A hydrophobic surface flanked by charges poses a double problem for a binder, which must cover the nonpolar side chains while leaving polar groups with partners or with access to water. The site considered here, on the copper homeostasis protein cutC homolog from Ecdysozoa, adds a β-strand whose backbone is available for hydrogen bonding. All structures and binding effects described are computational estimates that no experiment has checked.

The target sequence is MSARLEICVDSYESAVNAVNGGANQLEVCSALTLGGLTPSIGLVRRLRASYPNMPLFVLIRPRNGDFIYTKEEVDVMLEDLRVMKSIGVAGFVFGIMNK

The 78-residue minibinder starts as MKKLYFFQFPASPFEIDDMPVRLIFPVLTDDREAALAYGRERGAAVWEGDPDDEPALAERLPPDGYPANPWRLVDISR

Structure prediction before any mutation:
């Protein structure tokens, strides 16, 4: 039974280290010191290009703070999701909570 | 002392815009073993956070707020 290794990364360098360390897929974000935010399009495009067979899961989190989003914030999140989908990512990660 | 525990569920029963999604759900608790057991029972990745680093989450979360089904909290029908 094979195990998959997913590593969370917030920079090109950390992604290279994760791949060299044996990651089978990546969770991509920015600002891990803040718990992770939506990564730049540039980072995701570069990782997609550098590792065409690596599944990328992208965190969609538009701000620090709670996970209770306004309608406008949800619209931002969906816009980001669609752009990342067009790059060819494997899927997404969202935070949720009870109000 | 209460801590934040985050659970990342490995798959959800639904997609958003035809794409797979995973959910992260926070719980505030002082019972580390209960948090780890909850994660094990559901096959979730679990990690601990400091509530002082996430004051907005810590302020809004009830203690020991483990949902039976966190996917029922998602309303992203668009």
């Amino acid at each position: 039974m094979s195990a998959r290794l997913e590593i969370c990364v917030d920079s090109y360098e950390s992604a290279v280290n994760a791949v060299n360390g044996g990651a089978n897929q990546l969770e991509v974000c920015s600002a891990l010191t803040l718990g992770g935010l939506t990564p730049s399009i540039g980072l995701v495009r570069r990782l997609r290009a550098s590792y065409p067979n690596m599944p990328l899961f992208v965190l969609i989190r538009p701000r620090n703070g709670d996970f209770i989003y306004t309608k406008e914030e949800v619209d931002v999140m969906l816009e980001d999701l669609r752009v990342m989908k067009s790059i060819g990512v494997a899927g997404f990660v969202f935070g949720i909570m009870n109000k | 002392m209460k801590k934040l525990y985050f659970f990342q569920f490995p798959a959800s029963p639904f997609e958003i815009d035809d794409m797979p999604v995973r959910l992260i759900f926070p719980v505030l608790t002082d019972d580390r073993e209960a948090a780890l057991a909850y994660g094990r029972e559901r096959g979730a990745a679990v990690w601990e956070g400091d509530p002082d680093d996430e004051p907005a989450l810590a302020e809004r979360l009830p203690p020991d707020g483990y949902p039976a089904n966190p996917w029922r909290l998602v309303d992203i029908s668009r």

In the starting model, the binder's third strand pairs with the target's, with Pro20, Arg22 and Ile24 making backbone hydrogen bonds along target Phe92, Phe94 and Ile96. The binder's second helix lies against the target loop containing Asp66 and Phe67. Each round modifies the parent sequence, meaning the best design so far.

Round 1 changes Asp17 to Phe and Pro20 to Arg. Asp17, in a loop, forms a salt bridge and a backbone hydrogen bond with target Lys85, while Pro20 pairs with target Phe92. The predicted effect is strongly negative, and no reliable binding geometry emerges. Trading an acid for a ring and adding a positive charge may both be costly near Lys85, but their effects cannot be separated.

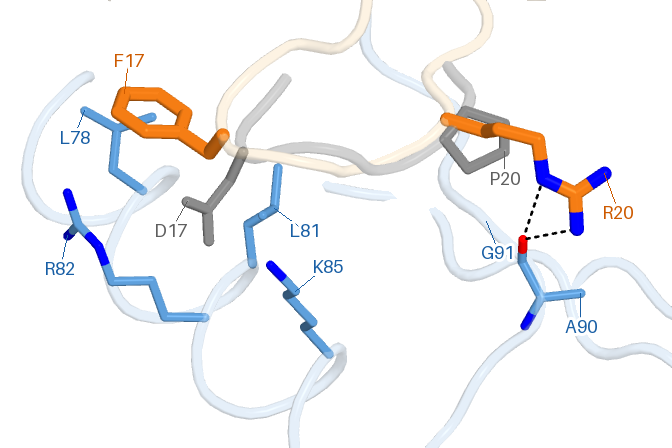
Asp17 to Phe and Pro20 to Arg near target Leu81, Arg82 and Lys85, with old side chains gray, new ones orange and target residues blue. Only one of the repeated predictions is pictured each time, with dashes for its possible hydrogen bonds; some don't hold up in repeat predictions, and the text doesn't count them.

Round 2 combines Arg60 to Phe with Arg78 to Leu. From the second helix, Arg60 lies against target Asp66 and Ile68 and forms a salt bridge with the aspartate; the terminal Arg78 only grazes target Lys71 and Val74. The pair is expected to hurt. Phe60 keeps just the Ile68 contact, Leu78 rests on target Val74, and the third strand loses contacts with target Ile96. The new nonpolar contact probably cannot repay the lost ion pair and looser strand.

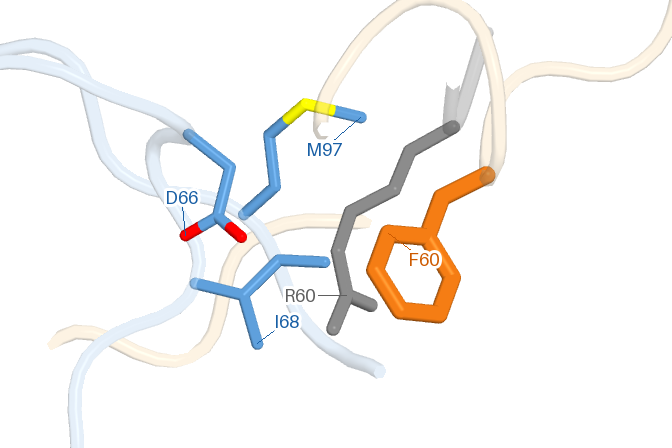
Arg60 to Phe beside target Asp66, Ile68 and Met97.

In round 3 the substitution is Arg22 to Lys. Besides its backbone pairing, the arginine touches target Phe57 and Val93 and forms a salt bridge with target Glu6. Predicted binding is essentially unchanged. Lysine preserves all these interactions, presumably because it too carries a positive charge on a long aliphatic stem.

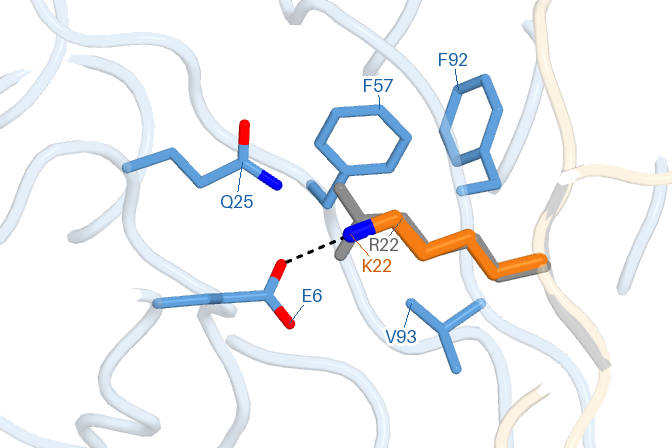
Arg22 to Lys among target Glu6, Phe57 and Val93.

Round 4 takes Tyr66 to Phe, at a binder loop position with no persistent target contact. The computed effect is neutral. Phenylalanine also stays clear of the target, so the hydroxyl appears dispensable.

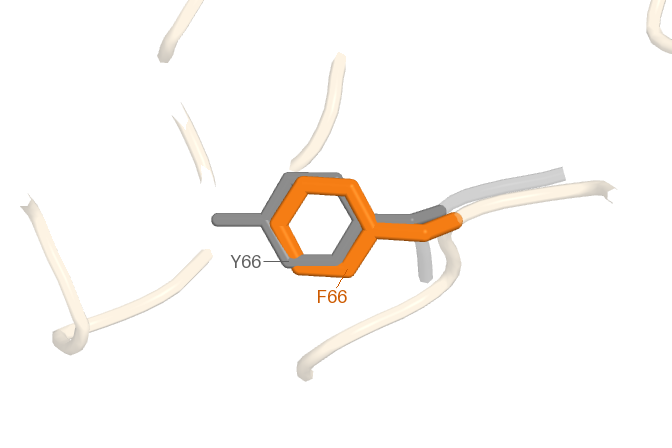
Tyr66 to Phe, with no target residue near enough to draw.

Round 5 changes Asp17 to Glu, lengthening the partner of target Lys85 by a methylene. This is expected neither to help nor to hurt. Glu17 retains the backbone hydrogen bond, lies against target Leu81 and Arg82, and moves its salt bridge to Arg82. One basic partner seems about as good as the other.

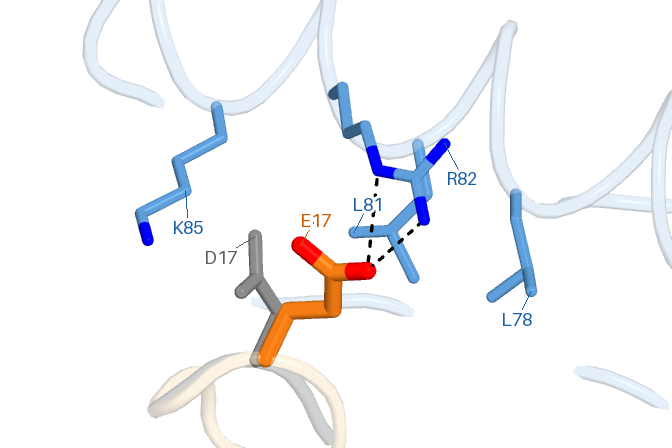
Asp17 to Glu beside target Leu81, Arg82 and Lys85.

Round 6 joins Asp18 to Asn with Ile24 to Val. The loop residue Asp18 merely brushes target Lys85, whereas Ile24 contacts target Val93 and pairs with Phe94 and Ile96. The prediction hardly moves. Asn18 has no lasting contact, and Val24 gives up Val93 but keeps the backbone bonds, which may matter more here than side-chain length.

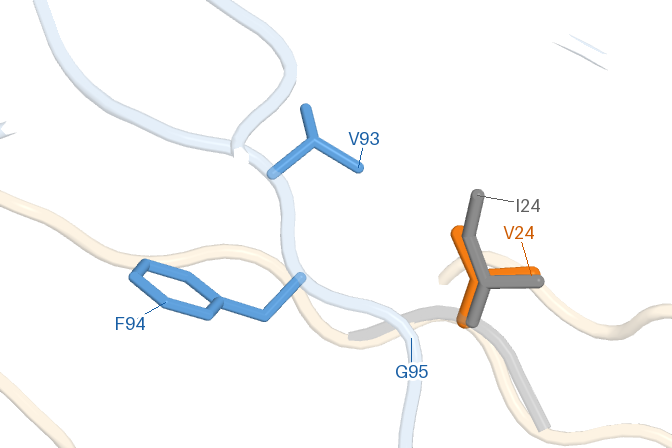
Ile24 to Val along target Val93, Phe94 and Gly95.

Round 7 changes Pro70 to Phe in a binder loop that only skims target Ile96. No appreciable effect on binding is predicted. The ring finds no stable partner, and added hydrophobic area is likely of little use unless it meets the target.

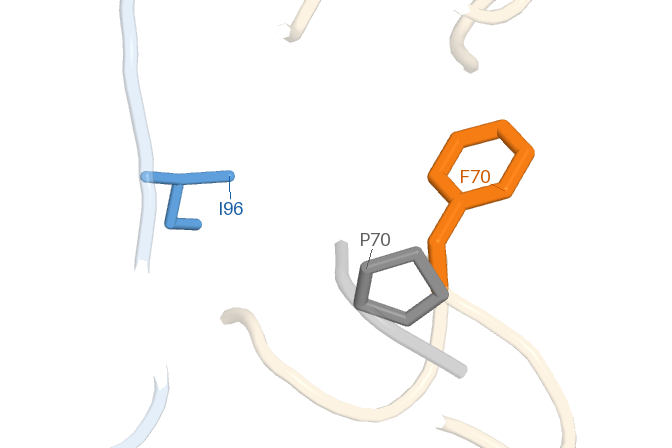
Pro70 to Phe near target Ile96.

Round 8 introduces Val21 to Glu and Ala56 to Asn. Val21 sits on target Phe94, and Ala56, in the second helix, lies against target Gly65 and Asp66. The combination is computed to be highly unfavorable, leaving no dependable model of the complex. Burying a carboxylate among nonpolar groups is a plausible cause, although the larger, polar Asn56 may contribute.

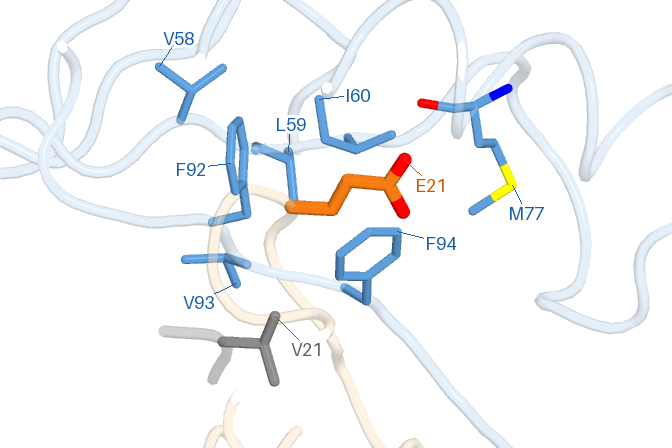
Val21 to Glu, overlaid on the earlier pose, near target Met77, Phe92 and Phe94.

Round 9 makes two loop substitutions, Glu54 to Gln and Val74 to Phe. Glu54 forms a salt bridge with target Arg61, and binder Val74 touches target Ile96. Together they are predicted to strengthen binding, and both enter the parent sequence. Gln54 holds Arg61 through a hydrogen bond, while Phe74 spans target Phe94 and Ile96. Binder Arg22 also exchanges its Glu6 salt bridge for a hydrogen bond to target Gln25. Fuller coverage of the hydrophobic strand could explain the gain, but neither substitution is tested alone.

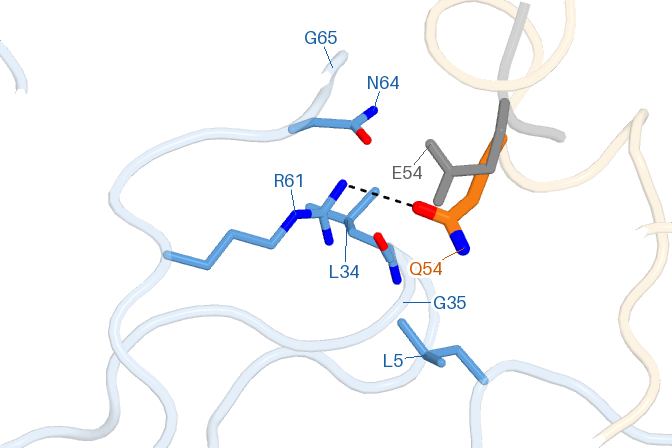
Glu54 to Gln near target Leu34, Gly35 and Arg61.

Round 10 changes Val21 to Trp, again at the strand position resting on target Phe94. The substitution is expected to hurt severely. Tryptophan reaches target Phe92 as well, but the binder shifts: Leu23 and Ile24 lose their hold on target Ile96, and Leu57 leaves target Met97. The indole is probably too bulky to fit while the strands remain fully paired.

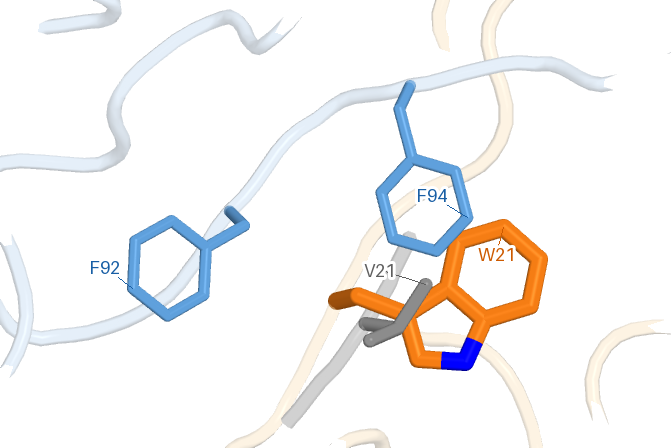
Val21 to Trp against target Phe92 and Phe94.

Round 11 couples Gln8 to Met with Asp17 to Glu. Gln8, on the first strand, hydrogen-bonds to target Glu27; in this parent, Asp17 contacts target Arg82 and Lys85. The computed result is a draw. Met8 lies against Glu27 and target Val93, and Glu17 keeps the polar links while adding packing on target Leu81 and Arg82. Losses elsewhere, at target Phe67 and Met97, may offset these gains.

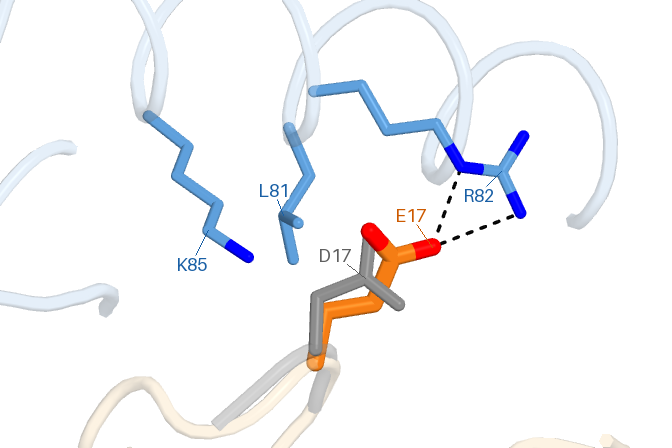
Asp17 to Glu alongside target Leu81, Arg82 and Lys85.

In round 12 the substitution is Phe25 to Leu, where the third strand meets target Ile96 and Met97. The predicted effect is positive, and Leu25 joins the parent sequence. Leucine touches only Ile96, and a salt bridge from binder Asp75 to target Lys99 disappears. However, binder Pro62 now rests on target Asn98 and Lys99, and binder Gly65 makes a backbone hydrogen bond to Asn98. The smaller side chain may let this binder loop settle closer to the target.

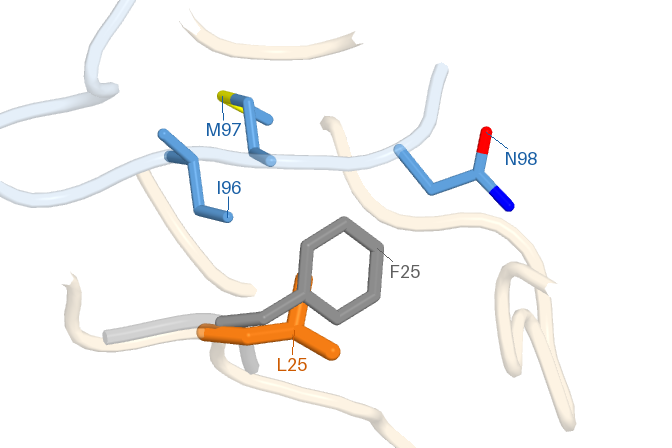
Phe25 to Leu beside target Ile96, Met97 and Asn98.

Round 13 changes Arg60 to Tyr and Pro62 to His. Arg60 is ion-paired with target Asp66, and Pro62 lies on target Asn98 and Lys99. Binding is predicted to weaken sharply. Tyr60 contacts target Asp66, Ile68 and Met97 and hydrogen-bonds to the Asn98 backbone, but the salt bridge is gone and His62 disengages. As in round 2, an aromatic residue seems a poor exchange for the charge, though both rounds include a second substitution.

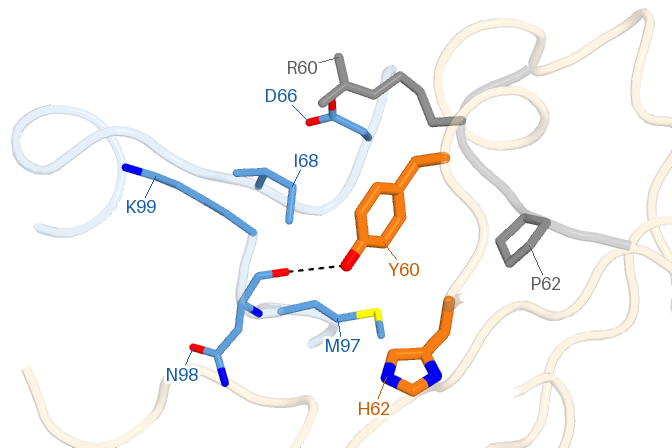
Arg60 to Tyr and Pro62 to His near target Asp66, Met97, Asn98 and Lys99.

Round 14 revisits Arg22 to Lys, now that the arginine hydrogen-bonds to target Gln25 and touches target Phe57. Again the predicted effect is negligible. Lysine keeps Phe57 and the backbone pairing and turns to target Glu6, suggesting that either polar partner serves.

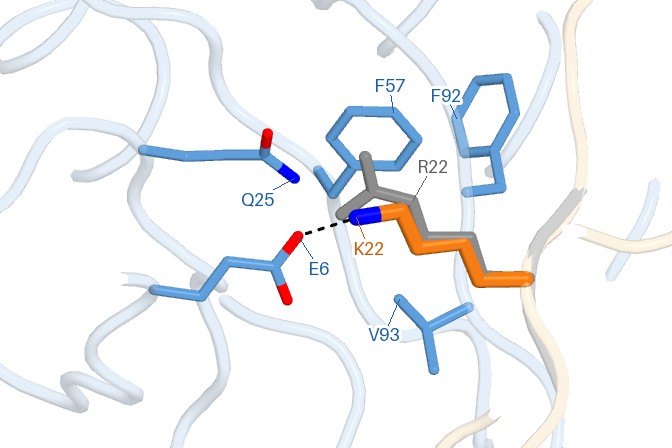
Arg22 to Lys near target Glu6, Gln25 and Phe57.

Round 15 takes Ile16 to Glu on the second strand, where isoleucine covers target Leu81 and Phe94. This is computed to be unfavorable. Glutamate makes no sustained contact, and neighboring Asp17 loses its backbone bond to target Lys85. The charged group likely prefers water to this nonpolar patch.

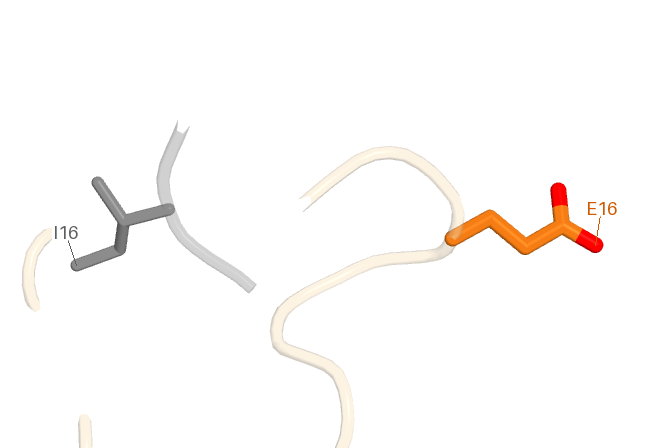
Ile16 to Glu, with the old binder overlaid on the new pose and no target residue near enough to draw.

Round 16 combines Leu23 to Ala with Ala45 to Val. Leu23 bridges target Phe94 and Ile96, while Ala45, on the fourth strand, has no regular target contact. The predicted effect is strongly negative. Ala23 touches Ile96 alone, and Val45 just grazes target Glu6. A gap over Phe94 is a likely cause, although Val45 could also disturb the binder's own packing.

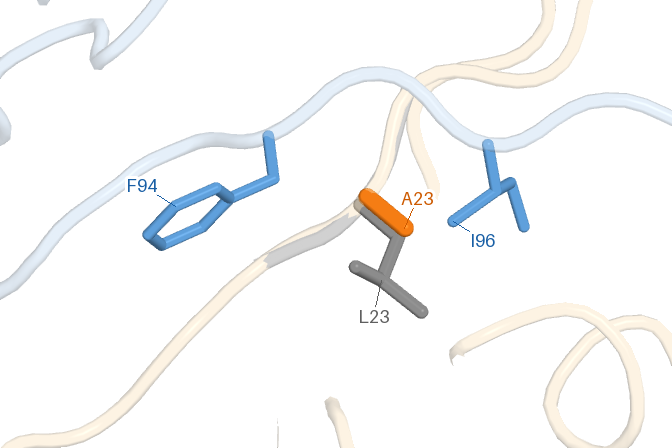
Leu23 to Ala opposite target Phe94 and Ile96.

Round 17 changes Ile24 to Leu and Phe74 to Asp. Ile24 contacts target Val93 within the paired strand, and Phe74 covers target Phe94 and Ile96. The pair is expected to hurt considerably. Leu24 keeps its backbone bonds and shifts to target Leu59, whereas Asp74 abandons the hydrophobic patch and only brushes target Lys99. Losing the aromatic cover is the more plausible explanation, but Leu24 cannot be excluded.

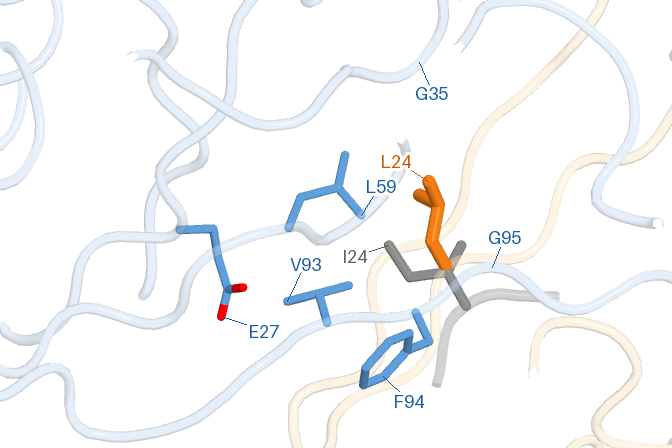
Ile24 to Leu near target Leu59, Val93 and Phe94.

The best design is therefore the parent sequence from round 12, carrying Phe25 to Leu, Glu54 to Gln and Val74 to Phe. It is predicted to bind much more strongly than the starting design, and its interface is modeled with confidence.

Its sequence is MKKLYFFQFPASPFEIDDMPVRLILPVLTDDREAALAYGRERGAAVWEGDPDDQPALAERLPPDGYPANPWRLFDISR

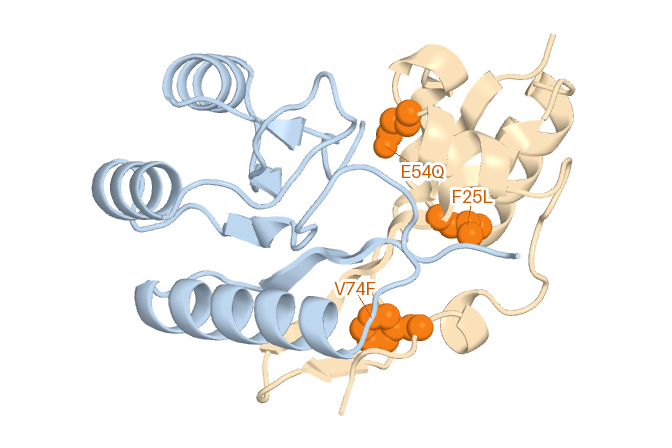
The final complex, with the target pale blue, the binder pale orange and side chains that differ from the start as orange spheres.

For this target, the predictions favor a binder strand that stays paired with target Phe92 through Ile96, surrounded by well-fitted nonpolar side chains. Binder Ile16, Val21, Leu23 and Phe74 converge on target Phe94. Size matters as well as hydrophobicity: position 21 does best with the compact valine, and position 25 prefers leucine to phenylalanine, apparently leaving room for Pro62 and Gly65 to meet target Asn98.

At the polar rim, the models favor Arg60 opposite target Asp66 and accommodate Gln54 at target Arg61. They accept either acid at binder position 17 and either arginine or lysine at 22. They argue against acids at 16, 21 or 74, tryptophan at 21, alanine at 23 and aromatic residues at 60, although only the cases of Glu16 and Trp21 rest on single substitutions.